Mutations in a minibinder against a DUF3828 domain-containing protein

The starting design is a minibinder of 63 residues, with an N-terminal loop and three helices, for which modelling finds no reliable position on the target. That target is a DUF3828 domain-containing protein from Flavobacteriales, of which the sequence below may be a single domain.

Target sequence: MKTIILLLLGLTVLSCKTTDSKSEPSKKETIQTFEPNYQVAIQFINDYLAYSNDFKSEVGLIEWVNKRTDVTVGFKAELKRIIDEAEKNDPELGLGFDPVLDAQDNPSKFEIDNTDSEYLIVKGVKWADFKLTLKLKFEENNWLINGSGIINVPEIKRIKR

Starting binder sequence: MEYEFYRSWFAKRIRRKVLAMKKSGTLSEKSVEAIMKILKKYKKLGGSYPALSEEIRKALKEQ

Co-folded model of the target and the binder:
Amino acid sequence: MKTIILLLLGLTVLSCKTTDSKSEPSKKETIQTFEPNYQVAIQFINDYLAYSNDFKSEVGLIEWVNKRTDVTVGFKAELKRIIDEAEKNDPELGLGFDPVLDAQDNPSKFEIDNTDSEYLIVKGVKWADFKLTLKLKFEENNWLINGSGIINVPEIKRIKR
Amino acid sequence: MEYEFYRSWFAKRIRRKVLAMKKSGTLSEKSVEAIMKILKKYKKLGGSYPALSEEIRKALKEQ
């Protein structure tokens, strides 16, 4: 006869289930405050080093960047503007340094040094004094590279060389 | 080594530009060869960018 009493208690359990505790996961999921995906930046910059160090490649910098799906339209546009302005000022030689690295030279690999909101500082694995600032942007549900070196990075955030 | 020759970002970019101009026909093979010799001469590019830059300018203008 204890089984019949358990069936009556089941009715009261349905009343307790009317609390909207499930709504908290939905409310949590609608909050768009989240940390940048810094791994996108590390992958991008190490892929760039592989490109830069491939001395047999005939792919130009603008073409290489334009084929990337992990950079913003704003990054592509600013890179082109910098290169075009340098070509206008010096038609024979153009830009004299790497605008992505803000340098004449580079390490073989980067690792994370420091993070601050949308900014990431990387350092050379075997060249820790070589540091570089990258900038991320959340766009269309993806974290993308929006800045590197002199590209879309405010001067105060750049590494002094 | 030939690898060291292309280490500098500037030298690498000039090499890529010159090879693209050869492919498109906007720079003669003679000028390409002259620029490649200049880049080999300055394969270690510490502090010498003005001299390298001037030699490359001359080679580009002479086509």

All structures, and all judgements of whether a mutation strengthens, weakens or maintains binding, come from computation rather than measurement. Mutations are always in the binder. Each design is made from the running best and compared with it, beginning with the starting design.

1. Y6K/S8K ranks better than the starting design. The binder now takes up a defined position, with K8 in helix 1 resting against target D105 and K6 in the loop grazing target Q104 and D105. Added positive charge near an aspartate plausibly helps, although the contributions of the two lysines cannot be separated. This design becomes the running best.

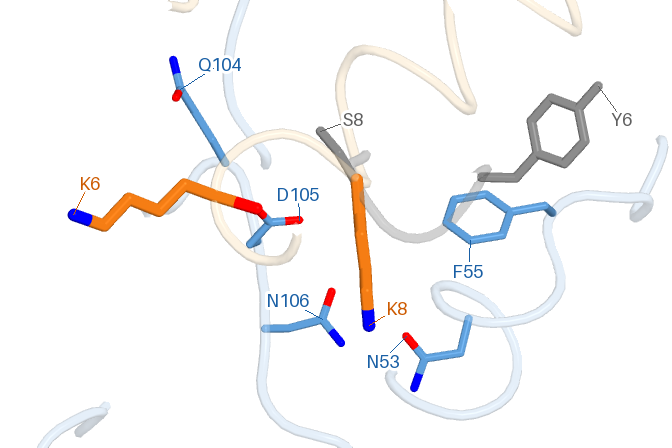
Y6K/S8K near target N53, F55, Q104 and D105, with old side chains superimposed in gray, new ones in orange and target residues in blue. Each close-up shows one of several predicted models, with close polar atoms joined by dashes; the text goes by what most predictions agree on, which may be fewer bonds.

2. F5Y/R57K/K61I ranks lower and is not kept. In the running best, binder F5 forms a backbone hydrogen bond with target D105 and lies against target W127. Binder R57 makes salt bridges with target D90 and E92 and leans on target L93, while binder K61 only brushes target E92. The variant has no dependable placement, perhaps because lysine bridges neighbouring carboxylates less well than arginine.

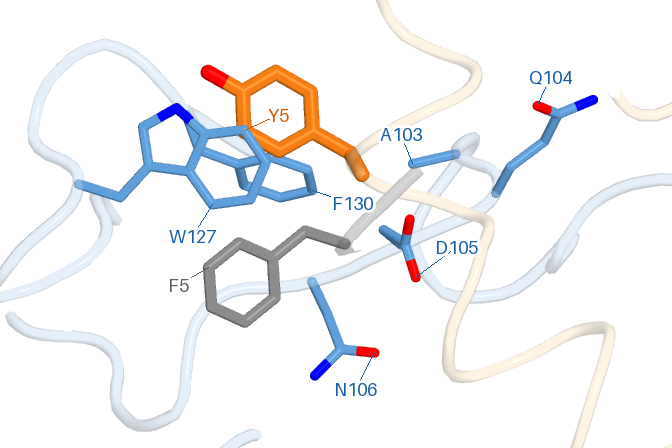
F5Y overlaid near target Q104, D105, N106 and W127.

3. For F5R/K43R/R57Q the predicted effect is strongly negative. Binder K43 has no consistent contact to lose, so the likelier causes are removal of the F5 ring from target W127 and of the R57 charge from target D90 and E92. The variant cannot be placed reliably, and design 1 remains the running best.

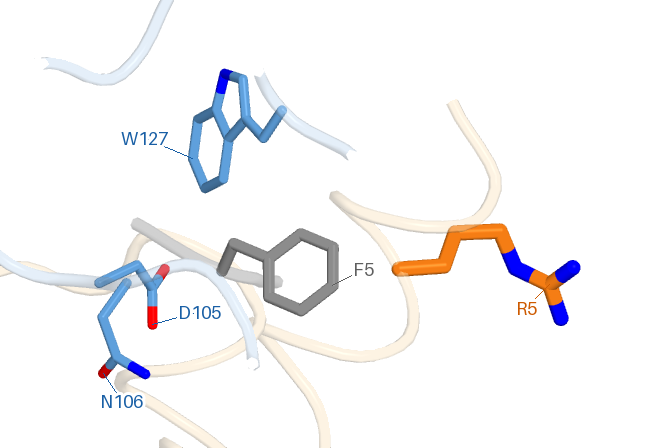
F5R overlaid near target D105, N106 and W127.

4. I14M/L19K/K43H is predicted to bind more tightly. Binder M14 sits against target L93 as the isoleucine does, and positions 19 and 43 make no lasting contact before or after. The contacts therefore do not explain the gain, though flexible methionine may fit the leucine better. All three mutations are carried forward.

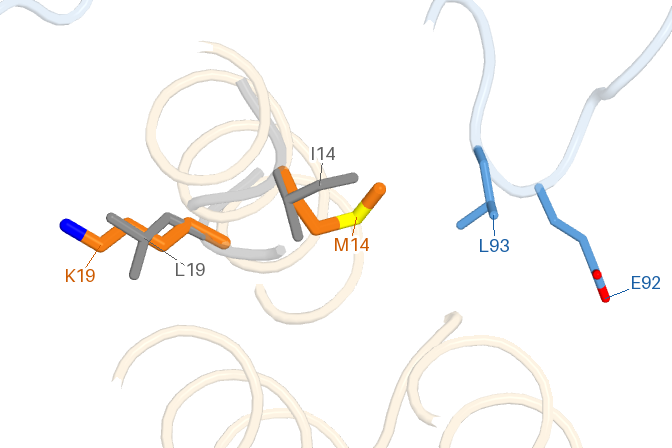
I14M and L19K, shown with target E92 and L93.

5. E4R/K8L/Y49H ranks far worse and is dropped. In the running best, binder K8 hydrogen-bonds to target N53, lies against target F55 and D105, and bonds to the latter through its backbone. Binder Y49 covers target G96, while binder E4 just reaches target D105. Leucine cannot make side-chain hydrogen bonds and histidine offers a smaller ring, either of which may explain why no clear binding mode remains.

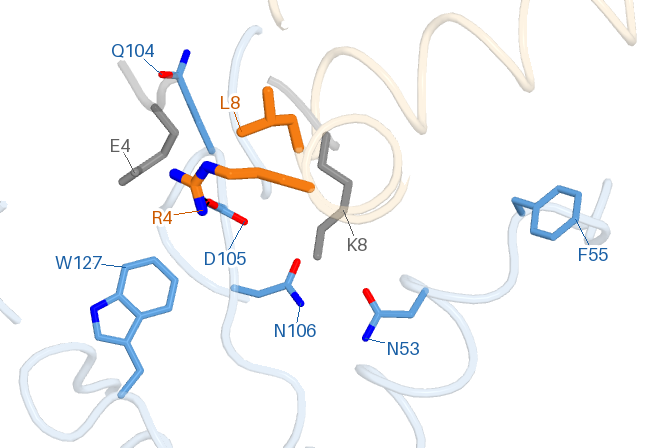
K8L and E4R with target N53, F55, D105 and W127.

6. E4T/L60Y is predicted to impair binding greatly. Before mutation, binder E4 makes only glancing contact with target D105, and binder L60 in helix 3 rests on target E92. The variant's position is uncertain, and it is set aside. Tyrosine may be too bulky at position 60, but a cost from the threonine cannot be excluded.

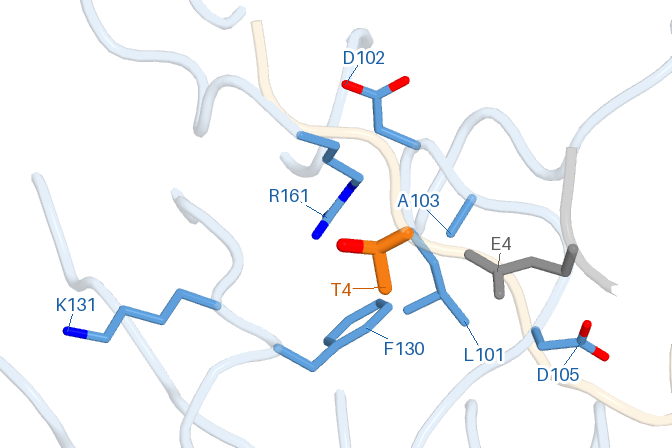
E4T overlaid near target D102, A103, D105 and F130.

7. K6Y/R7H/S53M ranks much lower and is not retained. It removes two positive charges from the binder loop, where K6 skims target D105 and R7 lies along target Q104. It also enlarges binder S53, at the edge of target L93. No trustworthy placement emerges, which could reflect lost charge complementarity, crowding by methionine, or both.

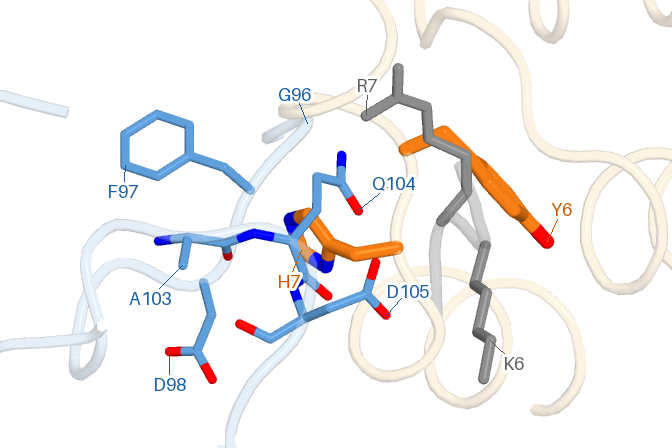
R7H and K6Y overlaid near target D98, Q104 and D105.

8. The predicted effect of K12L/R57Q is negative. In the running best, binder K12 hydrogen-bonds to the backbone of target Y51 and D54 and lies against target F55. Leucine cannot donate these bonds, and glutamine at binder position 57 cannot form salt bridges with target D90 and E92. Either loss could account for the ill-defined complex, and design 4 stays the running best.

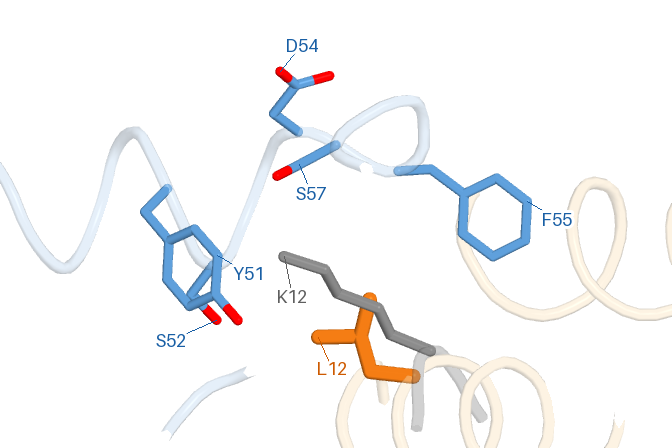
K12L with target Y51, D54 and F55.

9. E4N/F5M/K12L/R13K is predicted to bind far more weakly and is discarded. Binder E4 and F5 only graze target D105, but binder R13 forms a salt bridge with target E87, hydrogen-bonds to the backbone of target L93 and L95, and lies over target G94. Lysine probably cannot reproduce this network, and K12L again removes a donor. The variant finds no settled position.

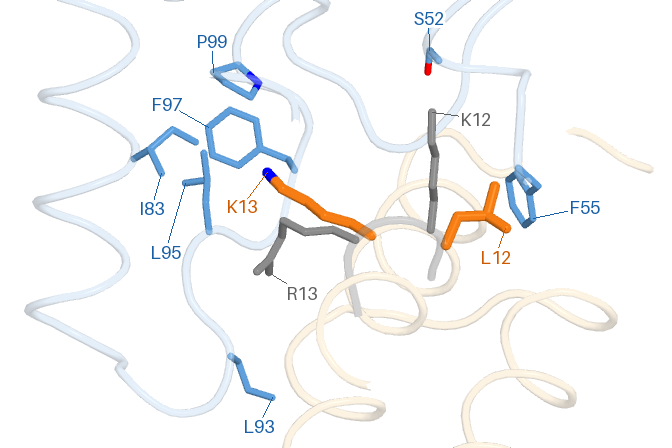
R13K and K12L overlaid near target F55, L93, L95 and F97.

10. W9I/F10L ranks far lower. Binder W9 lies across the target loop from L95 to P99, hydrogen-bonds to target D98 and pairs backbones with target Q104, while binder F10 rests on target L93. Smaller aliphatic side chains probably cover this surface less well than the rings do. The variant lacks a reliable placement and is not kept.

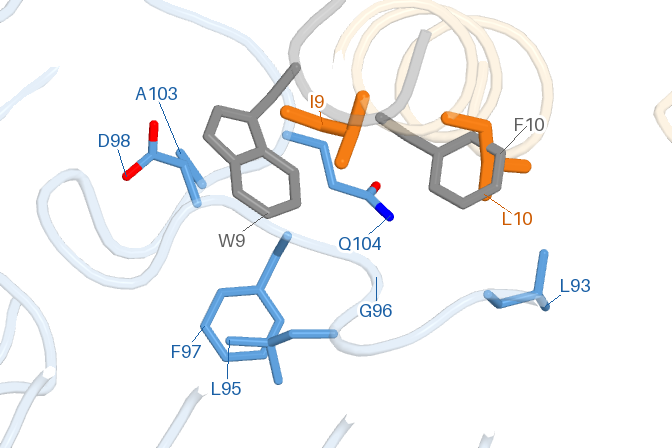
W9I/F10L with target L93, L95, F97, D98 and Q104.

11. F5V/E54A ranks far better and becomes the running best. Binder position 5 trades a light touch on target D105 for one on target Q104, and binder position 54 has no steady partner in either form. Elsewhere, binder K8 exchanges its backbone hydrogen bond to target D105 for a salt bridge, and binder K12 gains contact with target D54. The benefit may be indirect: alanine favors helices, and removing a glutamate could ease the approach to an acidic site.

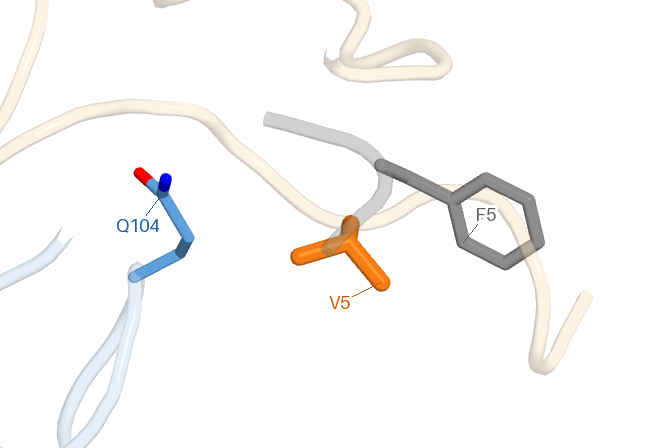
F5V beside target Q104.

12. Y3G/W9Y has a strongly negative predicted effect. Binder Y3 makes no persistent contact, whereas binder W9 spans target L95 to P99 and hydrogen-bonds to target D98. The variant cannot be positioned with confidence and is dropped. The smaller ring may be responsible, but glycine could also loosen the binder loop, and this design does not distinguish the two.

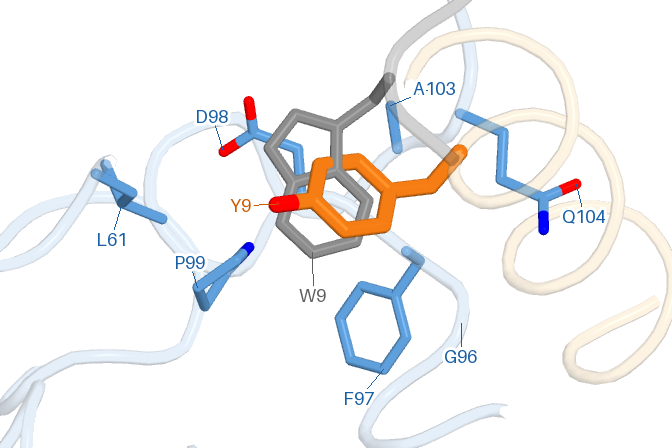
W9Y with target L61, F97, D98 and P99.

13. R7L/W9Y/A11L/R16I is predicted to improve binding, and all four mutations are kept. Binder Y9 loses the tryptophan's hydrogen bonds and its contact with target G96, but retains target L95, F97, D98 and P99 and reaches target L61. Binder L7 takes over the backbone pairing with target Q104. Binder L11 grazes target F55, as alanine does, and binder I16 rests on target E58 without the arginine's hydrogen bond. Meanwhile, binder R15 gains hydrogen bonds to the backbone of target F55 and S57, binder K8 leaves target D105 to bond with target N53, and binder K12 no longer presses against target D54. Tyrosine is thus acceptable here, suggesting that design 12 suffers from Y3G or from lacking these accompanying mutations.

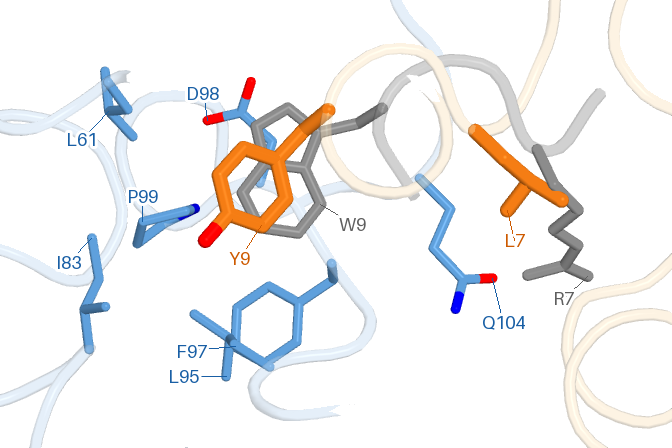
W9Y and R7L with target L61, L95, F97, P99 and Q104.

14. K17E/L60F ranks much worse and is rejected. Binder K17 forms a salt bridge with target E87 and hydrogen-bonds to the backbone of target P91 and E92, so a glutamate would be expected to replace attraction with repulsion. Binder L60, against target E92, again becomes aromatic, which may add to the cost. No clear binding mode survives.

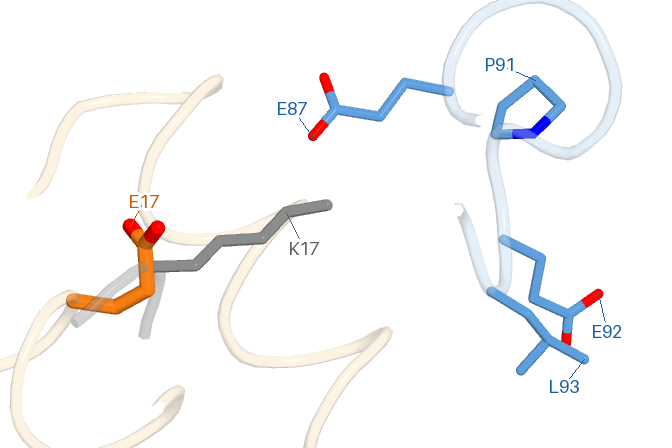
K17E with target E87, P91, E92 and L93.

15. L7R/F10M is predicted to bind much more weakly. The binder still has a defined position, but its R7 only brushes target Q104, without the backbone hydrogen bond that L7 makes. Binder M10 meets target G96 instead of L93. Both a looser loop and lost hydrophobic contact are plausible causes, and design 13 remains the running best.

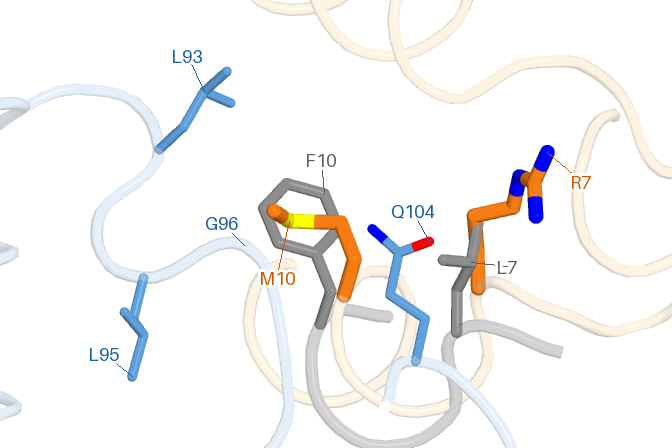
F10M and L7R with target L93, L95, G96 and Q104.

16. With K12P/K19L, predicted binding is greatly impaired. Proline removes the hydrogen bonds from binder K12 to the backbone of target Y51 and D54, and is likely to distort helix 1. Binder K19 by now forms a salt bridge with target E58, which leucine cannot maintain. The complex is poorly defined, and neither mutation is kept.

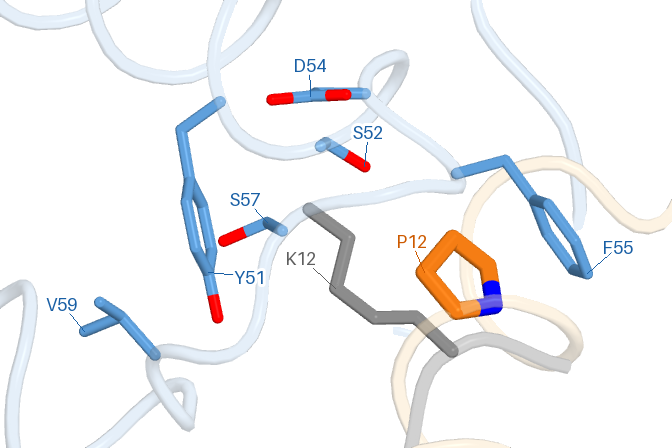
K12P with target Y51, S52, D54 and F55.

17. E2S/E4N/K40E ranks higher and becomes the running best. The mutated residues contribute little directly: S2 has no steady partner, N4 skims target D105 as the glutamate does, and E40 newly grazes target F55. However, binder V5 settles against target D105, and binder K6 gains a salt bridge and a backbone hydrogen bond to it. Binder R15 loses its bonds to the backbone of target F55 and S57. A less acidic binder loop may approach the aspartate more easily.

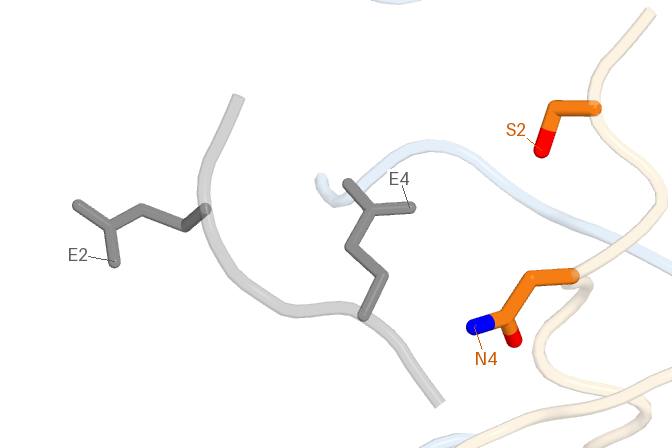
E4N and E2S overlaid, with no target residue close enough to be drawn.

18. Y9F/F10M/R15W ranks worse and is not adopted. Binder F9 keeps the tyrosine's partners, but M10 makes only faint contact with target L93, L95 and G96. Binder W15 still lies on target F55 and K56, yet lacks the arginine's salt bridge to target E58 and hydrogen bond to the target K56 backbone. Binder K6 also loses its salt bridge to target D105 and its bond to target N106. These losses apparently outweigh a new contact of binder K12 with target S52 and a salt bridge from binder E40 to target K56.

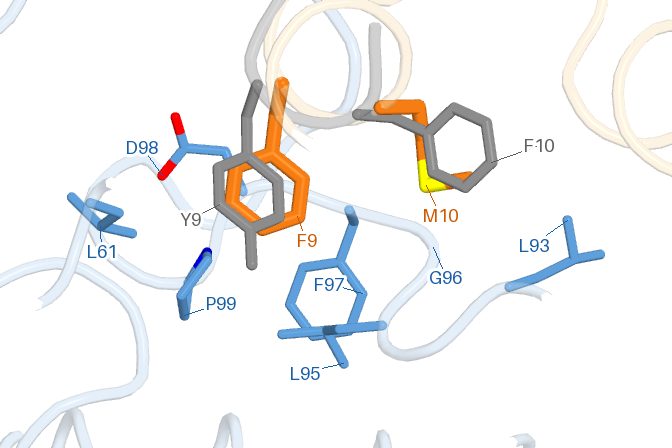
Y9F and F10M with target L61, L93, L95, F97 and P99.

19. L11M/K17N/E40N ranks far lower and is not kept. Binder positions 11 and 40 lose touch with target F55, and N17 retains none of the lysine's bonds to target E87, P91 and E92. Binder R13 also loses its salt bridge with target E87, and binder K6 its salt bridge with target D105 and bond to target N106. The short, neutral asparagine at position 17 is a likely cause, though it is not tested alone.

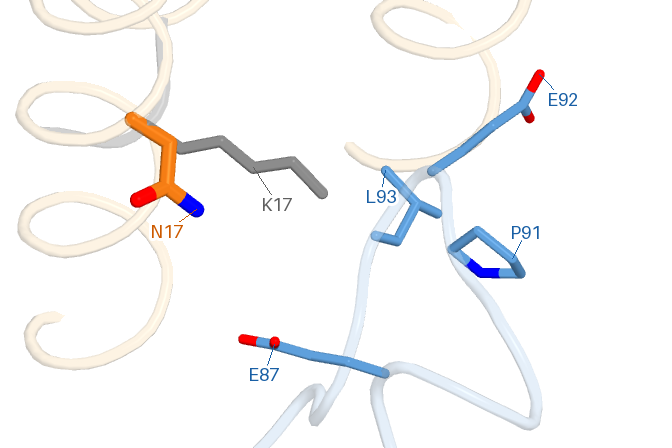
K17N with target E87, P91, E92 and L93.

The best design overall is design 17, which ranks far better than the start and has a confidently predicted interface. It carries E2S/E4N/F5V/Y6K/R7L/S8K/W9Y/A11L/I14M/R16I/L19K/K40E/K43H/E54A.

Final binder sequence: MSYNVKLKYFLKRMRIKVKAMKKSGTLSEKSVEAIMKILEKYHKLGGSYPALSAEIRKALKEQ

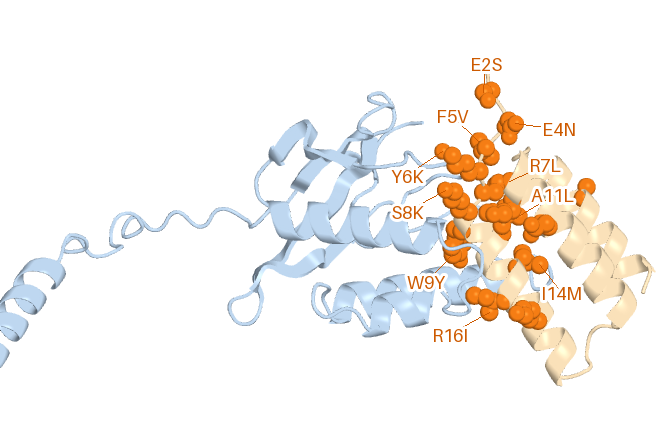
The final complex, with the target in pale blue, the binder in pale orange and side chains that differ from the start as orange spheres.

Against this acidic, loop-rich site, the predictions favor a binder that surrounds hydrophobic contacts with positively charged hydrogen-bond donors. Because mutations always come in groups, the preferences of single positions are inferences. Helix 1 carries most of the interface. It favors an aromatic ring at position 9 against the target loop from L95 to P99, F10 and M14 on target L93, and L11 on target F55. Among its polar residues, K8 bonds to target N53, K12 to the backbone of target Y51 and D54, R13 and K17 to target E87 and nearby backbone, and R15 and K19 to target E58.

Helix 3 adds Y49 on target G96, an arginine at position 57 for target D90 and E92, and a leucine at position 60 against target E92. In the binder loop, the predictions favor V5, K6 and L7 along target Q104 and D105, with few acidic residues nearby. They disfavor designs that neutralize or reverse the charges at binder positions 8, 12, 15, 17 and 57, replace the rings at positions 9 and 10 with non-aromatic side chains, put an aromatic ring at position 60, or introduce proline into helix 1.